Changing a minibinder against the flagellar protein FliJ

The target was the flagellar FliJ protein of Enterococcus.

Target sequence: MNQWTNLDTEETLLQAKREEQEKKMKQLEACRSDYQNHFKEIGNFLFRLQLSYQKSNTFTSIETFTTEFSHQSRRLMNGFDECQHYEMIQQQKITQKLDEISFEKRKILLEDQNT

Starting binder: MVTEKEVEKVINVLRQVIELIDNGANFDIDDFIELAEAMGLPEEAEKLKKAKNKKEEKEAAKELLQAIIKKFEEIQKRFKQ

Predicted complex (target, then binder):
Amino acid sequence: MNQWTNLDTEETLLQAKREEQEKKMKQLEACRSDYQNHFKEIGNFLFRLQLSYQKSNTFTSIETFTTEFSHQSRRLMNGFDECQHYEMIQQQKITQKLDEISFEKRKILLEDQNT
Amino acid sequence: MVTEKEVEKVINVLRQVIELIDNGANFDIDDFIELAEAMGLPEEAEKLKKAKNKKEEKEAAKELLQAIIKKFEEIQKRFKQ
């Protein structure tokens, strides 16, 4: 009885944590997708600007902007990938703990049947 | 989160392009129109299309870049809650 209640409490807390985790993953993907789409279009624009000013005294400035944008956008995308990887690992840990609780609950039910 | 600092650096690149326009750099208005349409900014695209002189083109181009900066700032806010 007390063992079952403790498992039930932990299961409820982990289920709530899993729901929060799933919302965070959806938020991360939506944010990543928005930035990736915008970075693609701005990158194309900066490249066209660079071509337009190829023979201008401003070409070096535009080339620097394009290079810096490419570096920072790539770093941001890598940062999202790292965050998504971390959150996926946390989701796997929660799922594993929930599976362990399910196994323990089944053990208790089988023991009650034998008594 | 690392993404917050990287977003600011991207915004700073856009601010530098605005500064380049203010300093008299010439540009192809069609490139700005394509950007506005690709970014889902139809009001800014129309203002660019309606520009009749270089002064109006510069103002519309700067307004577009500022609207893009605002889009990045709003995405950042949603992520922070």
């Amino acid at each position: 009885m007390n063992q079952w209640t403790n498992l039930d409490t932990e299961e409820t807390l982990l289920q709530a944590k899993r729901e929060e985790q799933e919302k965070k993953m959806k938020q991360l993907e939506a944010c990543r997708s928005d930035y990736q789409n915008h970075f693609k279009e701005i990158g194309n624009f900066l490249f066209r600007l660079q071509l337009s000013y190829q023979k201008s005294n401003t070409f070096t400035s535009i080339e620097t902007f394009t290079t810096e944008f490419s570096h920072q956008s790539r770093r941001l995308m890598n940062g999202f990938d790292e965050c998504q990887h971390y959150e996926m690992i946390q989701q796997q840990k929660i799922t594993q703990k929930l599976d362990e609780i399910s196994f323990e609950k089944r053990k208790i039910l089988l023991e009650d049947q034998n008594t | 989160m690392v993404t917050e600092k990287e977003v600011e650096k991207v915004i700073n690149v856009l601010r530098q392009v605005i500064e380049l326009i203010d300093n008299g750099a010439n540009f192809d208005i069609d490139d700005f129109i394509e950007l506005a349409e690709a970014m889902g900014l139809p009001e800014e695209a129309e203002k660019l299309k309606k520009a009749k002189n270089k002064k109006e083109e510069k103002e519309a181009a700067k307004e577009l870049l500022q609207a893009i900066i605002k889009k990045f700032e709003e995405i950042q806010k949603r992520f922070k809650q």

All structures and shifts in binding described here were predicted by computation, and none was measured.

1. The first round made L14→N and V17→I in binder helix 1, where L14 grazed the target's I42 and V17 lay against its F65. Predicted affinity fell sharply, and the starting design remained the running best. The complex could not be modelled reliably. A polar amide may have suited this hydrophobic surface poorly, although the bulkier isoleucine could also have contributed.

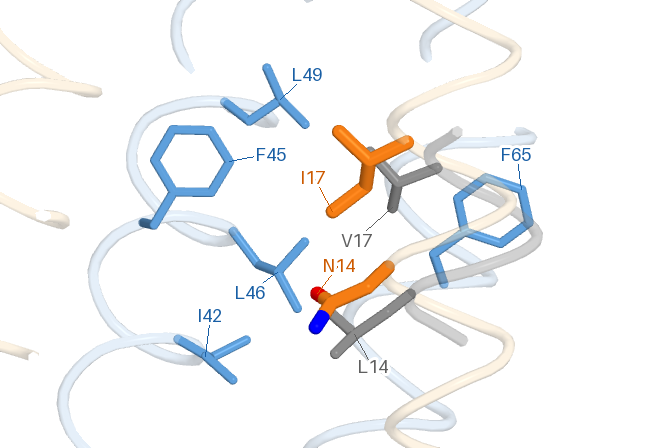
L14→N and V17→I near target I42 and F65, with old side chains gray, new ones orange and target residues blue. Dashes in these pictures mark polar contacts in a single prediction; some don't hold up in repeat predictions, and the text doesn't count them.

2. F27→D altered a loop residue that met target Y53 through both packing and a backbone hydrogen bond, while M39→L altered a helix 2 residue resting on target H38 and I42. The variant was predicted to bind worse and was dropped. Its placement was uncertain, but exchanging an aromatic ring for a charge plausibly cost packing.

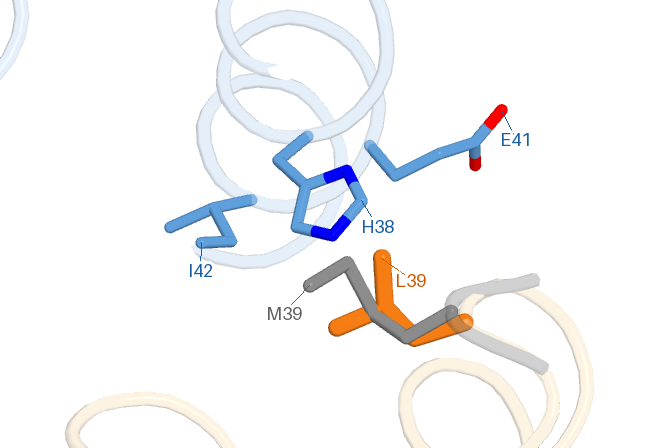
M39→L beside target H38, E41 and I42.

3. Next came N26→W and A38→Y. In the loop, N26 had a backbone hydrogen bond with target Y53; in helix 2, A38 touched target E41. Predicted affinity decreased, and neither change was kept. No dependable structure emerged to show whether either large ring had crowded the interface.

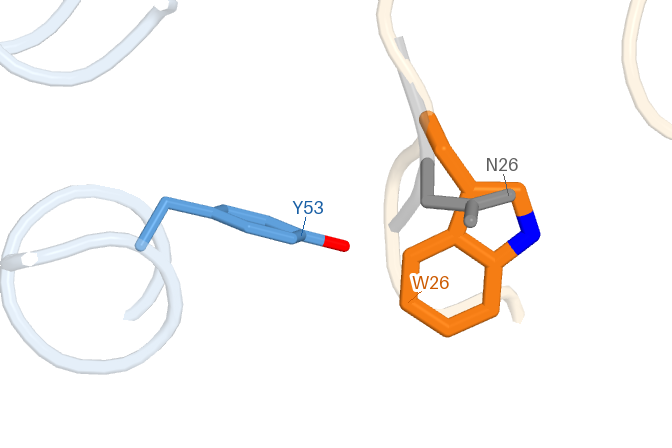
N26→W beside target Y53.

4. L14→Q alone replaced the helix 1 leucine that lightly touched target I42. Predicted affinity fell steeply, so leucine stayed. Although the bound arrangement was unresolved, this single change showed that a marginal contact could belong to an important residue. Together with round 1, it suggested that position 14 needed a hydrophobic side chain, perhaps partly to support the binder's own fold.

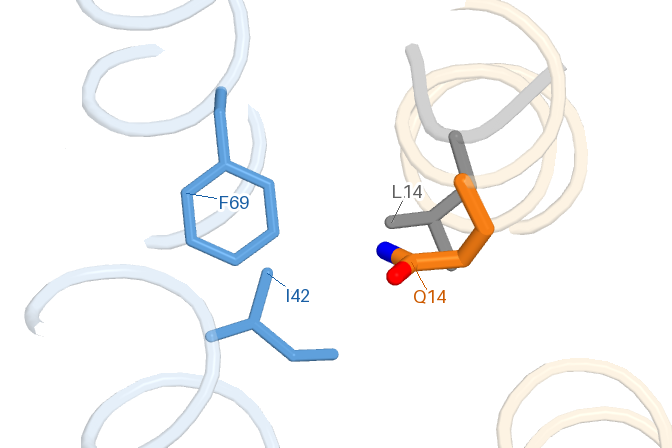
L14→Q near target I42 and F69.

5. In helix 4, Q76→I replaced a residue just brushing target Y35, and R78→S replaced the salt-bridge partner of target D34. This pair was predicted to bind worse and was discarded. Serine could not supply the positive charge, a likely cost, but there was no trustworthy model of the contacts and neither change was tested alone.

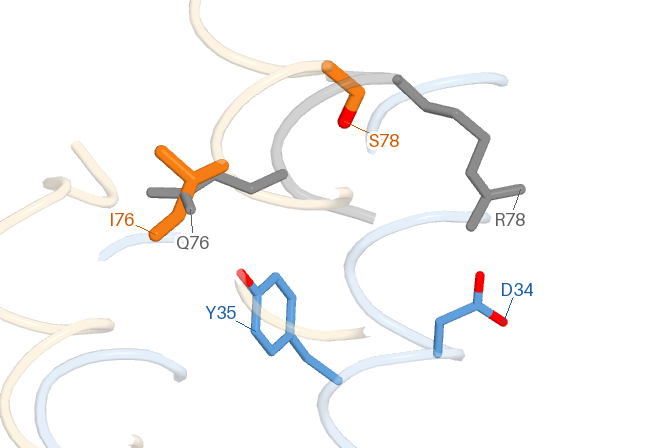
R78→S and Q76→I beside target D34 and Y35.

6. E6→A shortened a helix 1 residue that formed a salt bridge with target R75 and leaned on target L76. Predicted affinity rose, making this the running best. Alanine retained the L76 contact, binder T3 reached target G79, and binder K9 no longer sat near the like charge of R75, though binder L20 left target T58. A small side chain may have let the helix settle more favorably, outweighing the lost salt bridge.

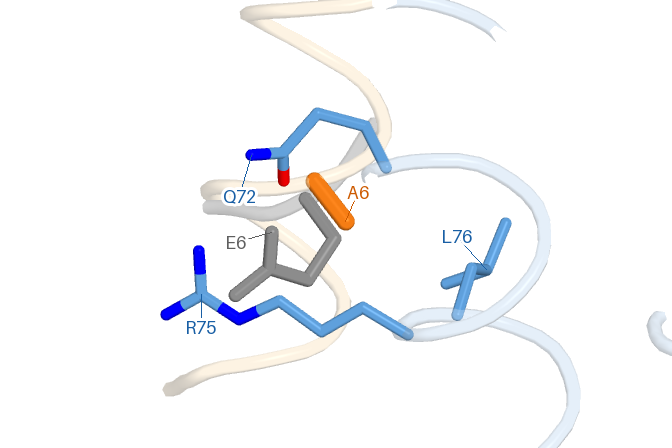
E6→A near target Q72, R75 and L76.

7. Two aromatic residues entered with K9→W and D28→Y. K9 in helix 1 had rested on target Q72, whereas D28 in the loop had no consistent partner. Predicted affinity decreased, and the running best stood. Tryptophan still met Q72, tyrosine reached target S52, and binder L14 packed against target I42. These added contacts did not explain the loss.

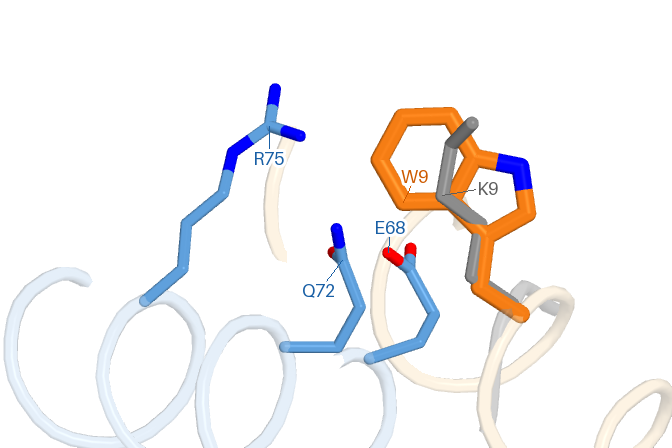
K9→W near target E68, Q72 and R75.

8. A6→E restored glutamate where alanine touched target L76, and F32→M replaced a helix 2 ring lying against target F45. The variant was predicted to bind much worse and was rejected. It could not be placed with confidence. Undoing round 6 probably accounted for part of the fall, and losing the contact between two aromatic rings may have deepened it.

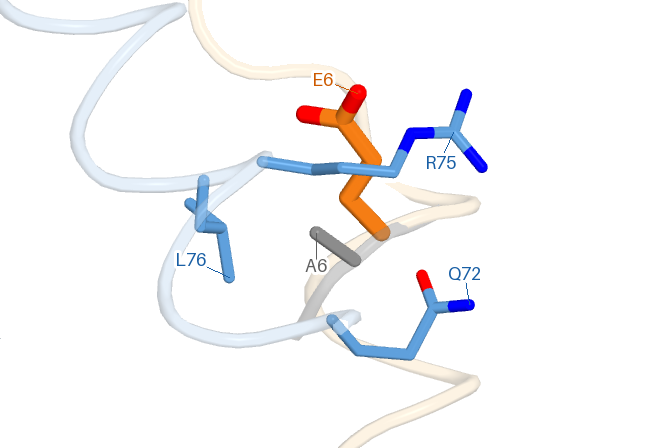
A6→E near target Q72, R75 and L76.

9. This round combined T3→I, at a helix 1 position touching target L76 and G79, with E34→K, at a helix 2 position salt-bridged to target R48. Predicted affinity increased greatly, and both changes were carried forward. Isoleucine kept those two neighbors and added target F80, while lysine lay against R48 and binder M39 lost target I42. Better coverage of a hydrophobic patch was a plausible cause, though the two changes were not separated.

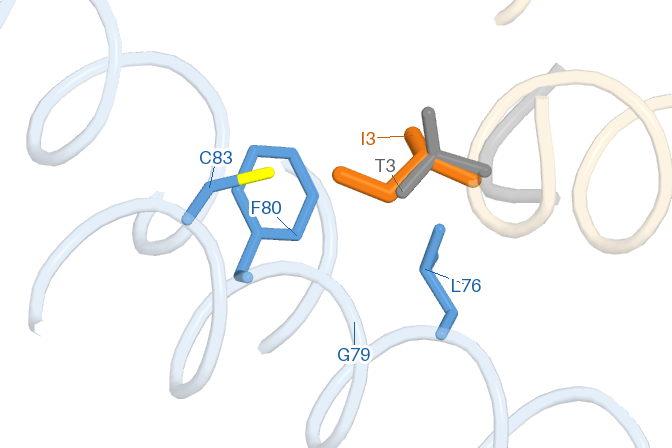
T3→I beside target L76, G79, F80 and C83.

10. D28→N neutralized a loop residue without a steady contact. F72→L reduced a helix 4 residue that nestled among target Y35, H38, F39 and I42 and had a backbone hydrogen bond with Y35. Predicted affinity rose, and the pair joined the running best. Leucine kept all but I42, which now met binder I68 and lost binder L35, while asparagine skimmed target Y53. Repacking around I42, removal of the loop charge, or both could have helped.

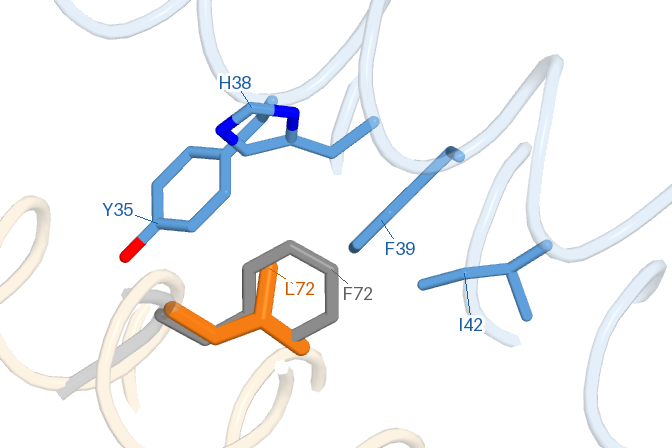
F72→L among target Y35, H38, F39 and I42.

11. A38→Y enlarged the helix 2 residue on target E41, and I75→V trimmed a helix 4 residue touching target C31, D34 and Y35. Predicted affinity was essentially unchanged, so neither was adopted. Both positions kept their partners, and binder L20 gained target I62. Tyrosine apparently fitted at 38, hinting that tryptophan had been the difficulty in round 3, albeit in a different background.

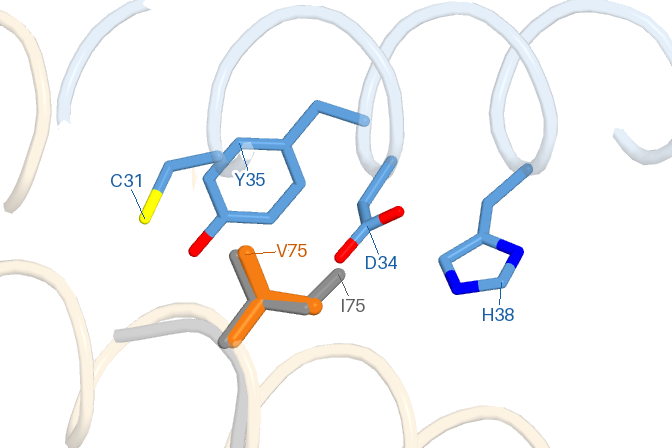
I75→V near target C31, D34, Y35 and H38.

12. F27→Y added a hydroxyl to the loop ring lying on target L49 and Y53, while K34→Q replaced a helix 2 lysine now only grazing target R48. Predicted affinity held steady, as did the running best. Tyrosine preserved the backbone hydrogen bond with Y53 but lost the packing. Glutamine hydrogen-bonded to R48, and binder A25 and L20 reached target Y53 and I62, respectively. Gains and losses may have cancelled.

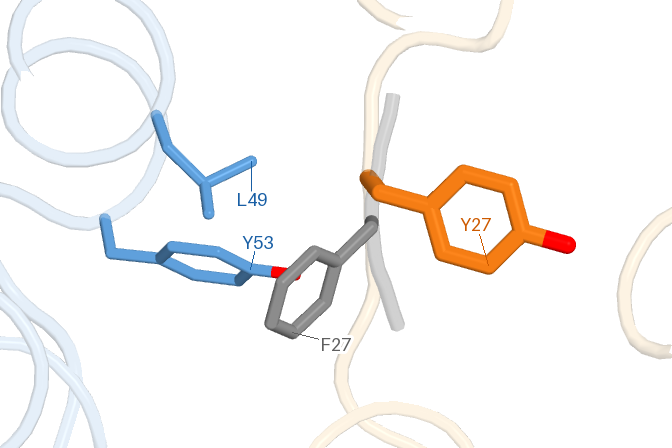
F27→Y beside target L49 and Y53.

13. L20→D and M39→Q made two hydrophobic positions polar. L20 in helix 1 had covered target S61 and F65, and M39 in helix 2 had met target H38 and E41. The design was predicted to bind worse and was set aside. Aspartate hydrogen-bonded to target Y53 and T60 and touched its F59 and F65, while glutamine hydrogen-bonded to H38. Binder D31 gained a salt bridge with target R48, but binder N26 lost its bond with Y53. The new polar contacts perhaps failed to repay the cost of shedding water.

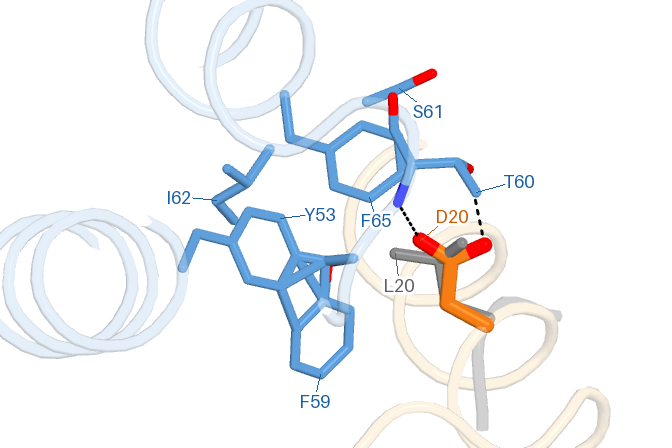
L20→D near target Y53, F59, T60, S61 and F65.

14. V17→Y enlarged the helix 1 residue against target F65, and F79→A removed a helix 4 ring spanning target L28 and F80. Predicted affinity fell, leaving the running best in place. Tyrosine added target F45 and L49, but alanine touched only target C31, and binder L14 lost target I42. Either crowding at 17 or an unfilled space at 79 could have been responsible.

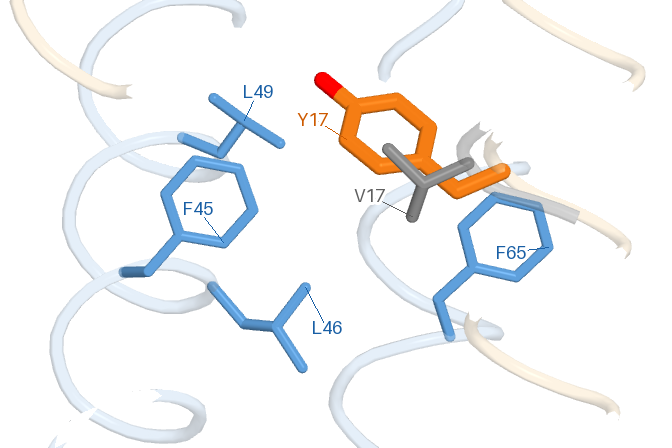
V17→Y among target F45, L46, L49 and F65.

15. V2→E placed an acid where helix 1 rested on target R75, and N28→M replaced the loop residue skimming target Y53. Predicted affinity decreased, and both were dropped. Glutamate formed a salt bridge with R75, methionine made only glancing contact with target S52 and Y53, and binder L20 lost target S61. An ion pair near the chain's end may have offered little, since water competes for exposed charges.

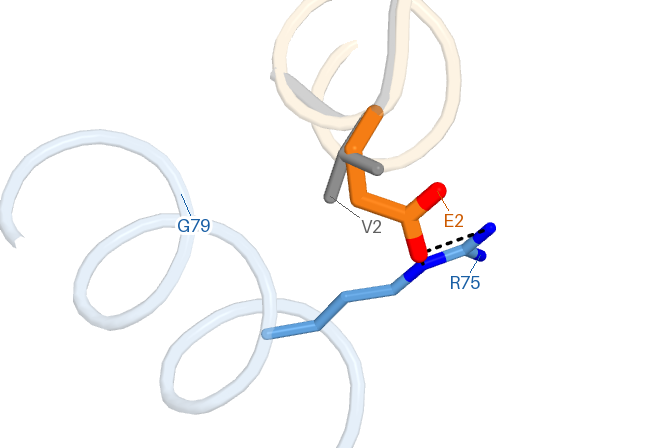
V2→E near target R75 and G79.

16. K9→L changed the helix 1 neighbor of target Q72, and F79→M changed the helix 4 ring on target L28 and F80. The variant was predicted to bind about as well and was not retained. Leucine still touched Q72, while methionine held F80 and exchanged L28 for target C31. A long hydrophobic side chain thus seemed able to stand in for the ring.

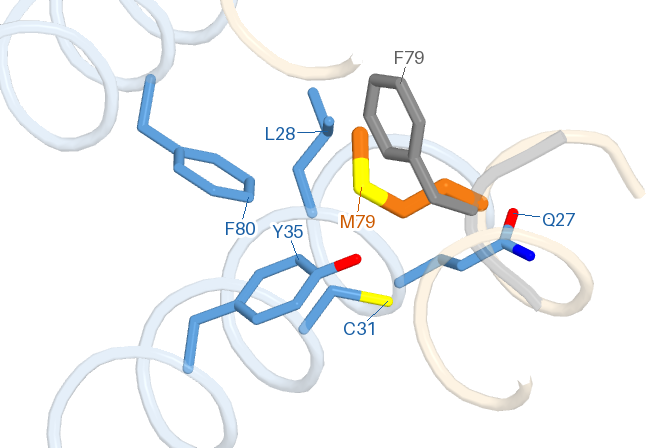
F79→M near target L28, C31 and F80.

17. L72→I and Q76→M both lay in helix 4. Each old residue had a backbone hydrogen bond with target Y35, and L72 also packed against target Y35, H38 and F39. Predicted affinity hardly moved, and the running best was kept. Both bonds survived, as backbone interactions often do. Isoleucine packed only against F39, while binder V13 gained target F69, possibly in compensation.

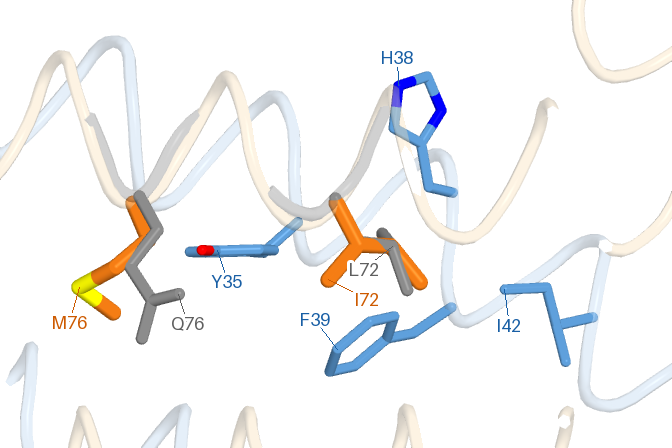
L72→I and Q76→M near target Y35, H38, F39 and I42.

18. A38→G removed the helix 2 methyl group touching target E41. Predicted affinity stayed level, and alanine was retained. Glycine scarcely reached E41, but binder D31 gained a salt bridge and a backbone hydrogen bond with target R48. Taken with round 11, this suggested that size mattered little at position 38.

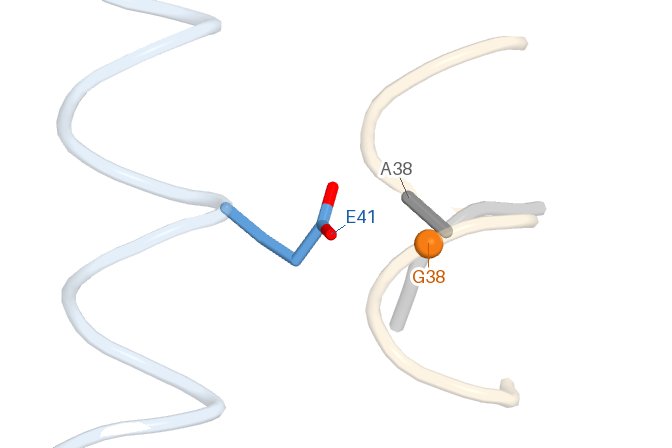
A38→G beside target E41.

19. Q16→A shortened a helix 1 residue on target F65, and I75→R put a charge where helix 4 met target C31, D34 and Y35. Predicted affinity fell, and the pair was rejected. Alanine still touched F65, while arginine formed a salt bridge with D34 but lost C31. Binder K71 gained target H38, yet binder M39 and I68 lost target E41 and I42, and binder L72 lost its hydrogen bond with Y35. The long arginine may have unsettled its neighbors, though alanine's share was unknown.

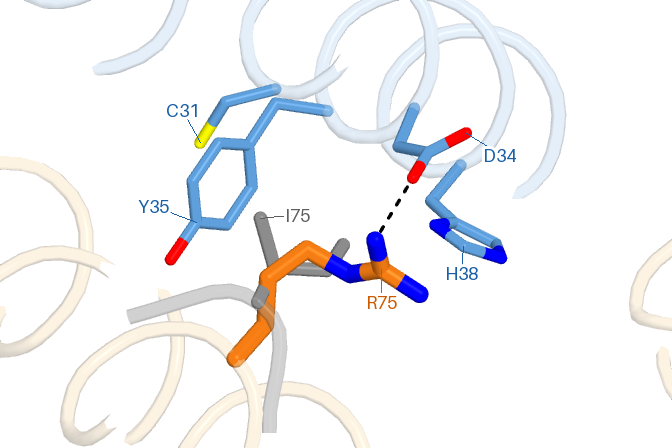
I75→R near target C31, D34, Y35 and H38.

The best design overall came from round 10 and carried T3→I, E6→A, D28→N, E34→K and F72→L. It was predicted to bind far better than the starting design, with a confidently modelled interface.

Final binder: MVIEKAVEKVINVLRQVIELIDNGANFNIDDFIKLAEAMGLPEEAEKLKKAKNKKEEKEAAKELLQAIIKKLEEIQKRFKQ

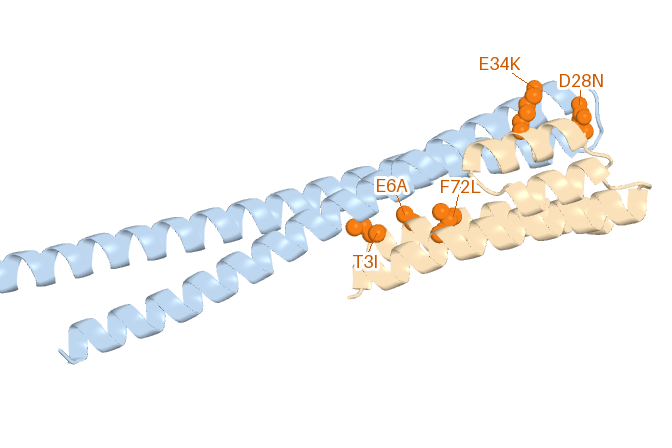
The final complex, with the target pale blue, the binder pale orange and side chains that differ from the start as orange spheres.

The predictions favored hydrophobic coverage of the target's helices. In binder helix 1, this meant isoleucine at 3 against target L76 and F80, a small alanine at 6, leucine at 14 beside target I42, and aliphatic residues at 17 and 20 on target F65. The best design also kept binder F27 on target L49 and Y53, and binder F32 on target F45. In helix 4, the predictions favored aliphatic residues at 72 and 75 around target Y35 and F39, arginine at 78 opposite target D34, and a sizeable hydrophobic residue at 79. Binder position 38 appeared permissive, and position 34 did not need an acid.

Most of these preferences were inferred from paired changes. The clearest things to avoid were a polar amide at binder position 14 and glutamate at 6. More tentatively, the predictions disfavored trading hydrophobic packing for new salt bridges or hydrogen bonds at binder positions 2, 20, 39 and 75.